Target, a MaoC like domain protein from Pseudomonadota: MQSMQSVQEQKEYLPDVGYIIESQLLLSEKEVVDGAKFIGDLNPVHNDPDNEQTIRLGGIIASGSHITAVFSALLPTHFMKFGPMLGAHMDVKFTAPIKPNTIYTMNWVVQSKEYKKSLGGTIYANAGTIIDPAGNVTVRANASIILY

Starting minibinder, 94 residues: SRVRRLLLKFFGLDKDYVLFSYATFKGKGRRHYSFLFRPKDPDDDSLSFLYVGVILGDKKKDGSKRSVSLWFNSDEFPKDKRKDFAKALLDDDD

The predicted pose of the binder on its target:
């Protein structure tokens, strides 16, 4: 008979440095347009293939804000089983555009954790990247969550 | 992986869902897995994201029971199959 961990015992199995989250990112042109529209990013590079800047980019590209939301949402989803949690910090650097109809790899890795008595929780600091099919980094980020 | 393969075997997720993301960690005598599946058809309002968390203890030489902890976000994971899935995870030495 297999045992289920109690709530207290499950907290003893919390993740540590090296916890890895991975996903593939593939957006259609429609999803690029709709994602930018949903969040109110009206920059024509996200929706107008005839705009001069869009042409220089080689086609429409995803909103950086849309990409940030999709990328960072992986953290609460893969941490929520460990207990109550909130986002605390995020910085994002865009080093190349995210194009439609192209498969990218998104990943996060726990870099450190530290209990903060003043917050009543443990800060997990994560480093993340989005990588194109050729292996080039297109997005680089740091984000922390607080796990109570 | 074996955990993903067993998920598909017991829950049949590949018909209506695709794996969207996963997380893993190995350490402290255990392995952590989580899997997030999204509907293949994003416009089908009857389907929603499915999540499974697994914490699987390493085998112990002293014969003590190997542990498993499971977290499911939805009753779309039938309870009887959850038990069969847990047993299959623990029987990997056949």
């Amino acid at each position: 008979m297999q045992s289920m961990q109690s709530v207290q015992e499950q907290k003893e199995y919390l993740p540590d440095v090296g916890y890895i989250i991975e996903s593939q990112l593939l957006l259609s042109e429609k999803e690029v347009v709709d994602g930018a529209k949903f969040i109110g990013d009206l920059n024509p590079v996200h929706n107008d293939p005839d705009n001069e800047q869009t042409i220089r980019l080689g086609g429409i590209i995803a909103s950086g804000s849309h990409i940030t939301a999709v990328f960072s949402a992986l953290l609460p989803t893969h941490f929520m089983k460990f207990g109550p949690m909130l986002g605390a910090h995020m910085d994002v650097k865009f080093t190349a555009p995210i194009k439609p109809n192209t498969i990218y790899t998104m990943n996060w890795v726990v870099q450190s954790k530290e209990y903060k008595k003043s917050l009543g929780g443990t800060i997990y600091a994560n480093a993340g990247t989005i990588i194109d099919p050729a292996g080039n980094v297109t997005v680089r980020a740091n984000a922390s969550i607080i796990l109570y | 992986s074996r955990v993903r393969r067993l998920l598909l075997k017991f829950f049949g997720l590949d018909k209506d869902y695709v794996l969207f993301s996963y997380a893993t960690f190995k350490g402290k005598g255990r392995r952590h897995y989580s899997f997030l599946f999204r509907p293949k058809d994003p416009d089908d309002d009857s389907l929603s994201f499915l999540y499974v968390g697994v914490i699987l203890g390493d085998k112990k030489k002293d014969g003590s029971k190997r542990s498993v902890s499971l977290w499911f976000n939805s009753d779309e994971f039938p309870k009887d199959k959850r038990k069969d899935f847990a047993k299959a995870l623990l029987d990997d030495d056949d």

All structures and changes in binding described here were predicted by computation, not measured.

## Variant 1: D58P

The swap D58P, in a binder loop, was expected to enhance affinity over the starting design. D58 had made no lasting contact with the target, whereas the proline rested against target Y13, and binder W71 picked up a contact with target Q10. A proline ring offers an aromatic side chain a compact nonpolar surface and also stiffens a loop, and either effect may have helped. This variant became the template, the design on which the next swap was made.

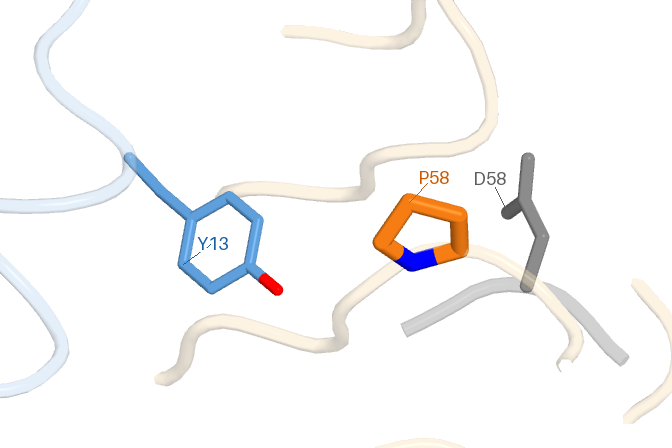
D58P beside target Y13, with the old side chain in gray, the new one in orange and the target residue in blue. The close-ups each come from a single predicted structure, whose polar contacts are dashed; the text goes by what most predictions agree on, which may be fewer bonds.

## Variant 2: Y22K

Y22K, in the binder's first strand, gave a better predicted binder. Tyrosine and lysine both paired backbone to backbone with target E22 and lay against it. The tyrosine's additional hydrogen bond to that glutamate disappeared, as did the contacts of binder F25 with target G18 and binder W71 with target Q10. A positive charge beside an acidic residue was a plausible reason for the gain, although this model showed no salt bridge between them. K22 joined P58 in the template.

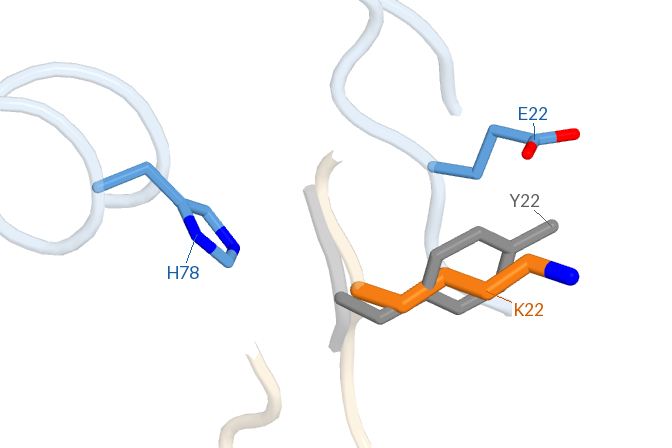
Y22K with target E22 and H78.

## Variant 3: S21Y

With S21Y, also in the first strand, the design was expected to be a far weaker binder. In the template, S21 hydrogen-bonded to target H78 and to the backbone of target E22 while sitting against target S23. The tyrosine variant could not be placed reliably on the target, so its contacts were unknown. The large ring probably did not fit where a small hydroxyl group had linked the target's strand and helix. The template kept S21.

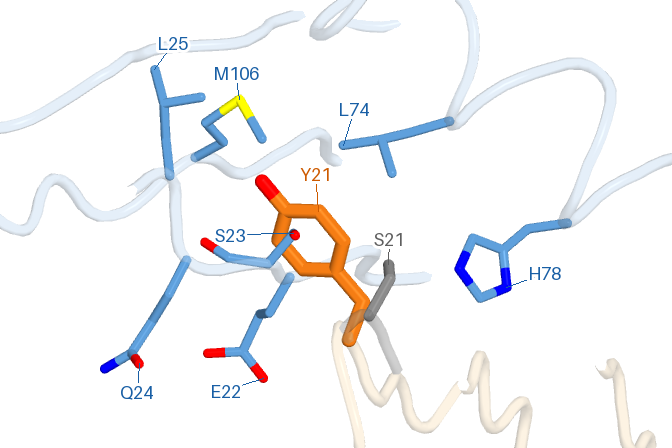
S21Y overlaid on the template's pose, among target E22, S23, Q24, L25, L74, H78 and M106.

## Variant 4: S21L

S21L was expected to reduce affinity. Leucine found nonpolar contacts with target I21, L74 and H78, but it could not supply the serine's hydrogen bonds, and the binder shifted on the target. Binder S34 lost its hydrogen bond to target H78, binder R30 lost its bond to the backbone of target L14, and binder H32 moved from target F82 to Y19. New contacts, including binder F25 with target G18 and binder W71 with target Y13, apparently did not repay the cost of making room for a larger side chain. The swap was dropped.

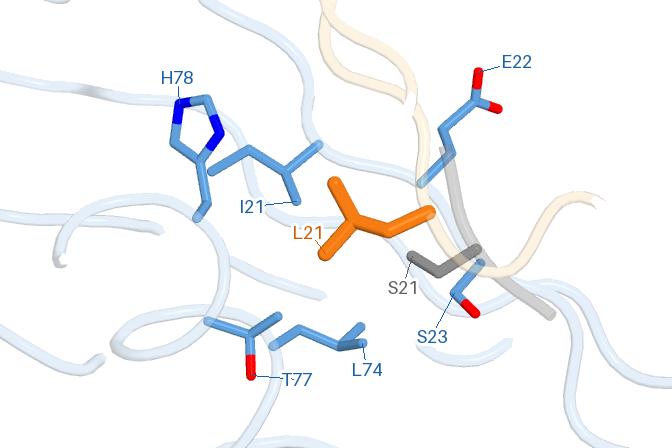
S21L surrounded by target I21, E22, S23, L74, T77 and H78.

## Variant 5: S21R

Arginine at the same position, S21R, made a much poorer predicted binder. No dependable binding arrangement emerged to replace the serine's contacts with target E22, S23 and H78. Arginine donates hydrogen bonds readily, so polarity alone did not seem to be enough. Taken with tyrosine and leucine, the result suggested that this site needed a short side chain, and the template stayed as it was.

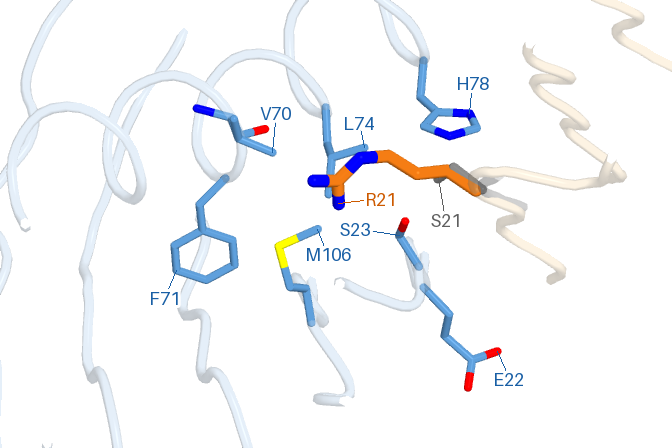
S21R superimposed on the template's pose, with target E22, S23, V70, F71, L74, H78 and M106.

## Variant 6: F25M

The F25M variant, altered in the loop after the first strand, was expected to be a weaker binder. Methionine lay against target D16 and Y19 just as phenylalanine had, and nothing changed elsewhere in the interface. The contacts therefore did not explain the decline. The swap was not carried forward.

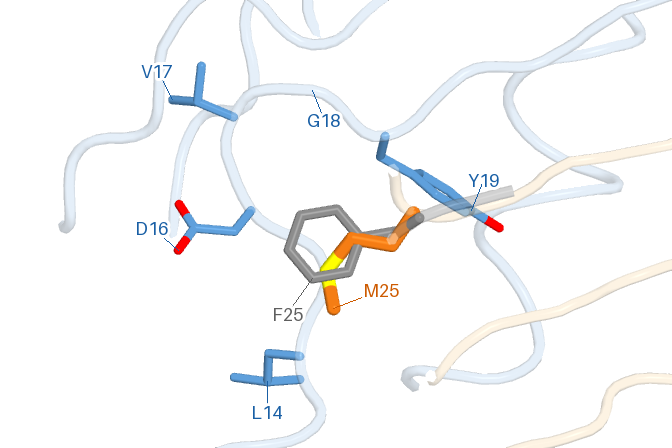
F25M near target L14, D16, V17, G18 and Y19.

## Variant 7: F72M

F72M, in the binder's fourth strand, was expected to reduce affinity sharply. Neither side chain was in sustained contact with the target, yet binder R30 lost its hydrogen bond to the backbone of target L14, binder H32 left target F82, and binder S34 no longer bonded to target H78. The phenylalanine may have supported the binder's own fold, holding the sheet in the shape those contacts required. F72 was retained.

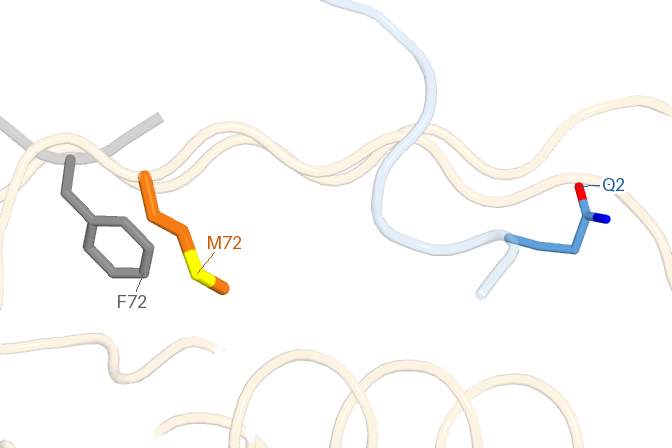
F72M shown with target Q2.

## Variant 8: A23N

A23N, in the first strand, produced a far poorer predicted binder. The alanine's methyl group had nestled among target Y19, I21 and H78, and with asparagine the complex could not be modelled with confidence. A larger, polar amide was probably hard to accommodate in that close, largely nonpolar space, where it would have had to shed water. The template was unchanged.

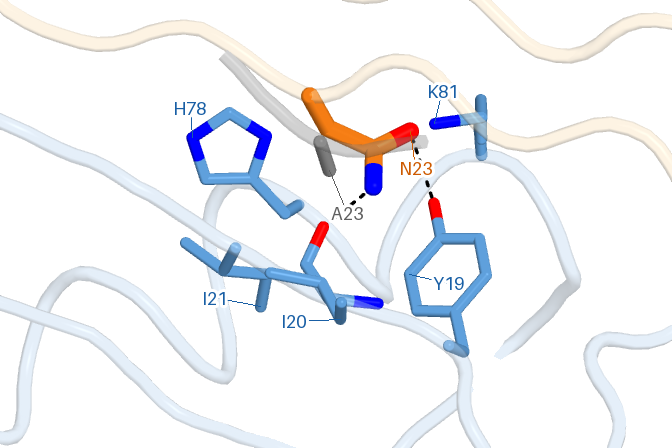
A23N among target Y19, I20, I21, H78 and K81.

## Variant 9: A23M

The swap A23M was expected to reduce affinity greatly. Methionine reached the same target residues as alanine, Y19, I21 and H78, but the surroundings changed: binder H32 traded target F82 for Y19, and binder R30 lost its hydrogen bond to the backbone of target L14. Since a nonpolar replacement also fared badly, size seemed the likelier problem at this position, with extra bulk disturbing the fit of the neighbouring strand. A23 stayed.

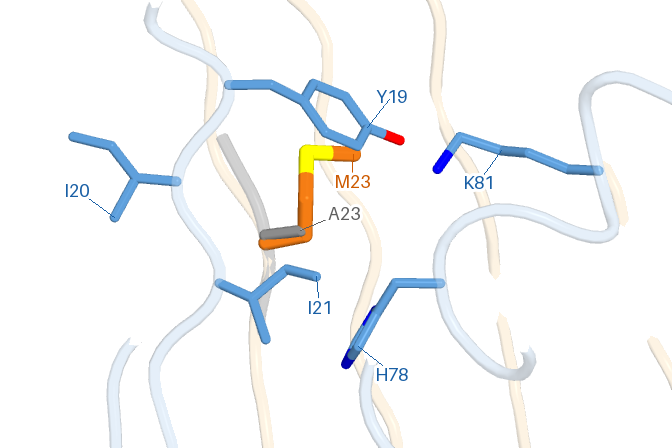
A23M with target Y19, I20, I21, H78 and K81.

## Variant 10: F20H+S67P

Together, F20H+S67P were expected to enhance affinity. In the first strand, H20 kept the hydrogen bond that F20 had made to target S23, a backbone interaction available to either residue. In a loop, P67 settled against target Y13, which S67 had only grazed. That echoed the proline contact seen with D58P and was the more visible change, but neither swap was tested alone, so the gain could not be assigned to one of them. Both entered the template.

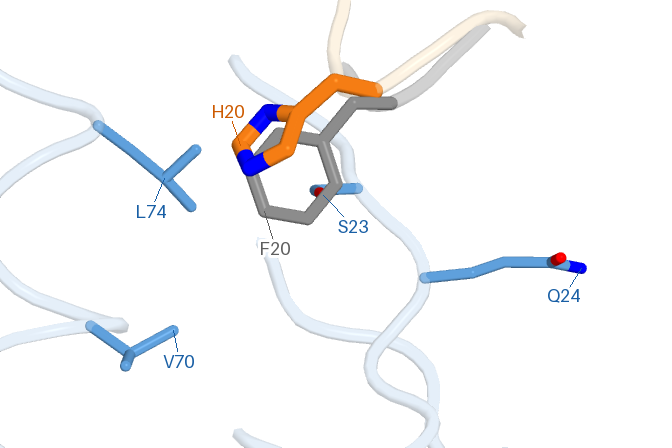
F20H beside target S23, Q24, V70 and L74.

## Variant 11: T24R+N73D

The pair T24R+N73D gave a poorer predicted binder. R24 preserved the first strand's backbone pairing with target I20 and added packing against it, while the loop residue D73 just brushed target M1, where N73 had had no stable partner. Binder S34 and Y51 both gained contact with target K81. Against this, binder R30 lost its salt bridge to target D16 and its hydrogen bond to the backbone of target L14, and binder H32 parted from target F82. The losses may have outweighed the gains, though the share of each swap was unresolved. Neither was kept.

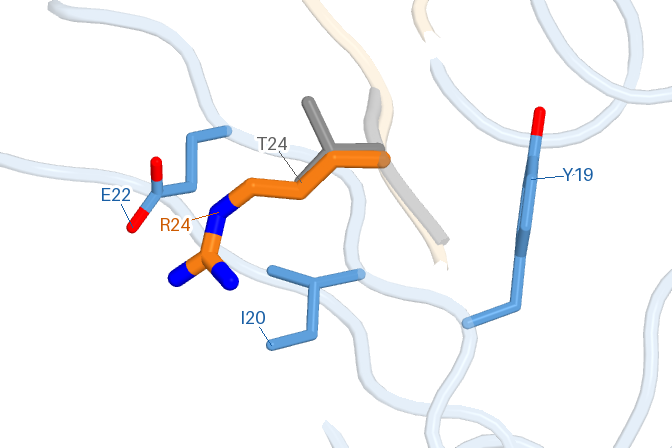
T24R next to target Y19, I20 and E22.

## Variant 12: F25D

With F25D, the design was expected to be a stronger binder. Phenylalanine had leaned on target D16 and Y19, whereas aspartate made only glancing contact with target G18 and Y19. The surrounding loop found new partners: binder K26 lay against target G18 and I20, and binder R31 hydrogen-bonded to the backbone of target E12. Salt bridges present in the template, from binder K22 to target E22 and binder K28 to target D16, were lost, along with the contact of binder R30 with target Y13.

The benefit seemed to come from rearranging the loop, since the aspartate itself contributed little contact. That reading also fitted F25M, which had left the loop's contacts as they were and brought no gain. D25 was added to the template.

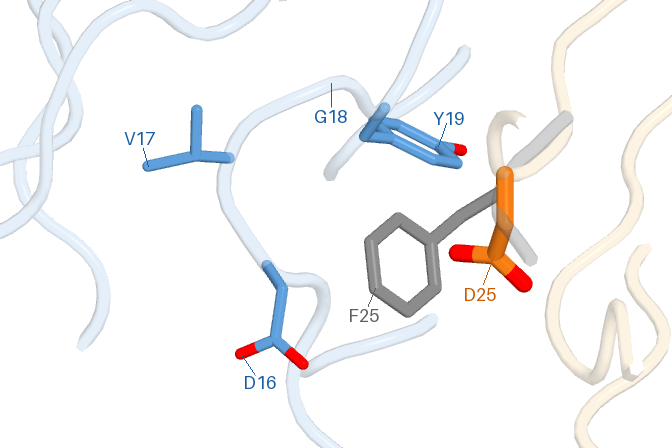
F25D near target D16, V17, G18 and Y19.

## Variant 13: A23E+R31H

A23E+R31H was expected to be a much weaker binder. In the template, A23 fitted against target Y19, I21 and H78, and the loop residue R31 bonded to the backbone of target E12. The variant had no trustworthy placement on the target. A larger, charged residue at position 23 was a likely cause, given the results with asparagine and methionine, but a cost from R31H could not be excluded. Both swaps were discarded.

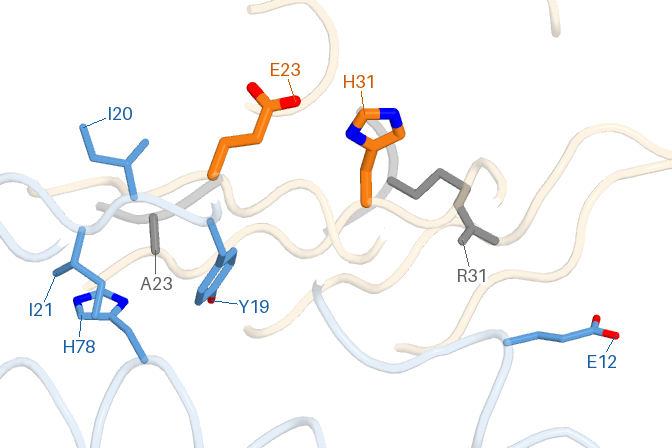
A23E+R31H overlaid on the template's pose, with target E12, Y19, I20, I21 and H78.

## Variant 14: Y51Q

In the binder's third strand, Y51Q was expected to reduce affinity by a wide margin. The tyrosine had covered T77 and M80 on a target helix, and the glutamine variant yielded no convincing bound structure. Glutamine is smaller, more flexible and more polar, and it probably could not replace the broad ring that had met those side chains. Y51 remained in the template.

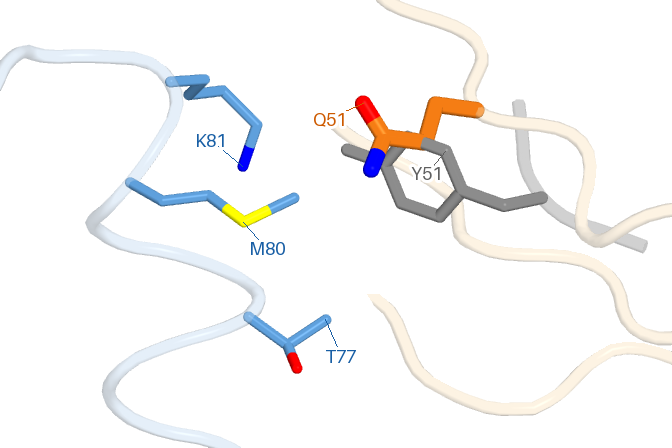
Y51Q facing target T77, M80 and K81.

## Variant 15: S21P+S34L

Combining S21P+S34L, in the first and second strands, made a far poorer predicted binder. Both serines had hydrogen-bonded to target H78, and S34 had also bonded to and rested against target K81. With both hydroxyl groups gone, the binder's position on the target was uncertain. Proline may also have distorted the pairing strand, and leucine may have crowded the target helix, but their effects could not be separated. The template kept both serines.

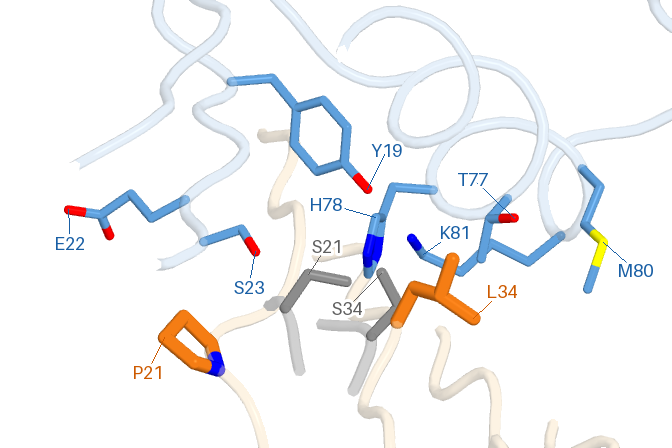
S21P+S34L superimposed on the template's pose, with target Y19, E22, S23, T77, H78, M80 and K81.

## Variant 16: Y51R

The Y51R variant was expected to be a much weaker binder. Arginine still touched target M80, but it replaced the ring's packing against target T77 with a hydrogen bond to that residue's backbone, and the binder moved. Binder D25 engaged target Y13, and binder K22 regained its salt bridge with target E22. Meanwhile, binder K26 left target G18 and I20, and binder R31 lost its bond to the backbone of target E12. As with glutamine, a flexible polar side chain appeared to be a poor substitute for the aromatic ring, and the swap was rejected.

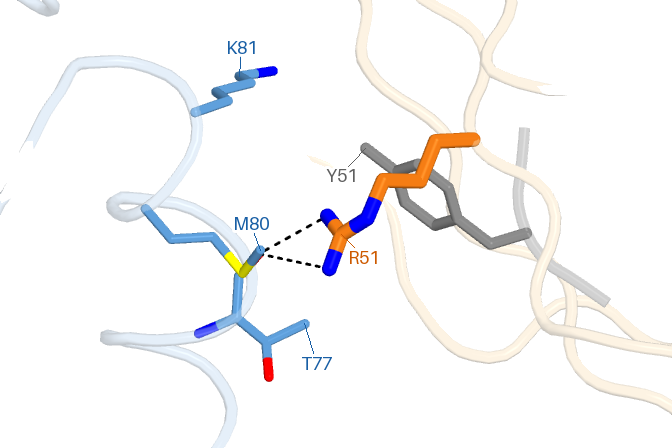
Y51R with target T77, M80 and K81.

## The final design

The best design was variant 12, which carried F20H+Y22K+F25D+D58P+S67P. It was a far better predicted binder than the start, and its interface was modelled with confidence.

Final sequence: SRVRRLLLKFFGLDKDYVLHSKATDKGKGRRHYSFLFRPKDPDDDSLSFLYVGVILGPKKKDGSKRPVSLWFNSDEFPKDKRKDFAKALLDDDD

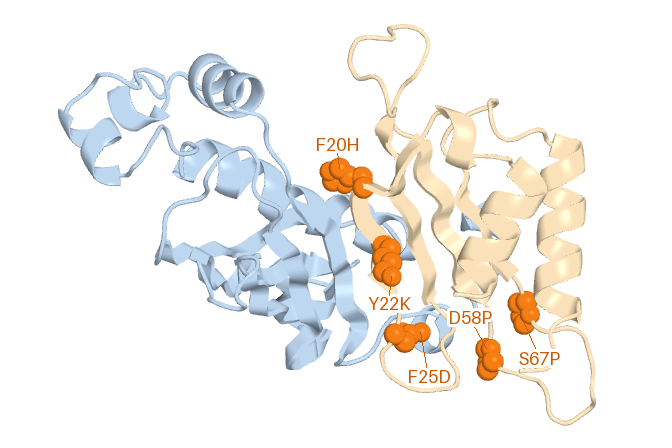
The whole final complex, with the target in pale blue, the binder in pale orange and the side chains that differ from the start as orange spheres.

## What this target wanted from a binder

The predictions favored a binder strand running along target I20 to S23, held by backbone hydrogen bonds from binder positions 20, 22 and 24. Those bonds survived changes of side chain, and lysine was preferred to tyrosine opposite target E22. The intervening positions, which faced target H78, were much stricter. They did best with small residues: a hydrogen-bonding serine at 21 and an alanine at 23.

The rest of the binder's sheet covered the target helix from T77 to F82. In the final model, binder S34 bonded to target H78 and K81, while binder H32, L36, Y51, I55 and W71 supplied packing. The predictions favored the aromatic ring at 51, against target T77 and M80, and phenylalanine over methionine at 72, despite its lack of steady target contact. In the loops, they favored aspartate at 25, with binder K26 and R31 taking up contacts, and proline at 58 near target E12 and Y13. P67 and H20 were supported only as a pair.

The changes to avoid, by these predictions, were added bulk at 21 or 23, the joint loss of the serines bonded to target H78, and flexible polar replacements for Y51. New contacts did not raise predicted affinity when they came with a shift of the whole binder.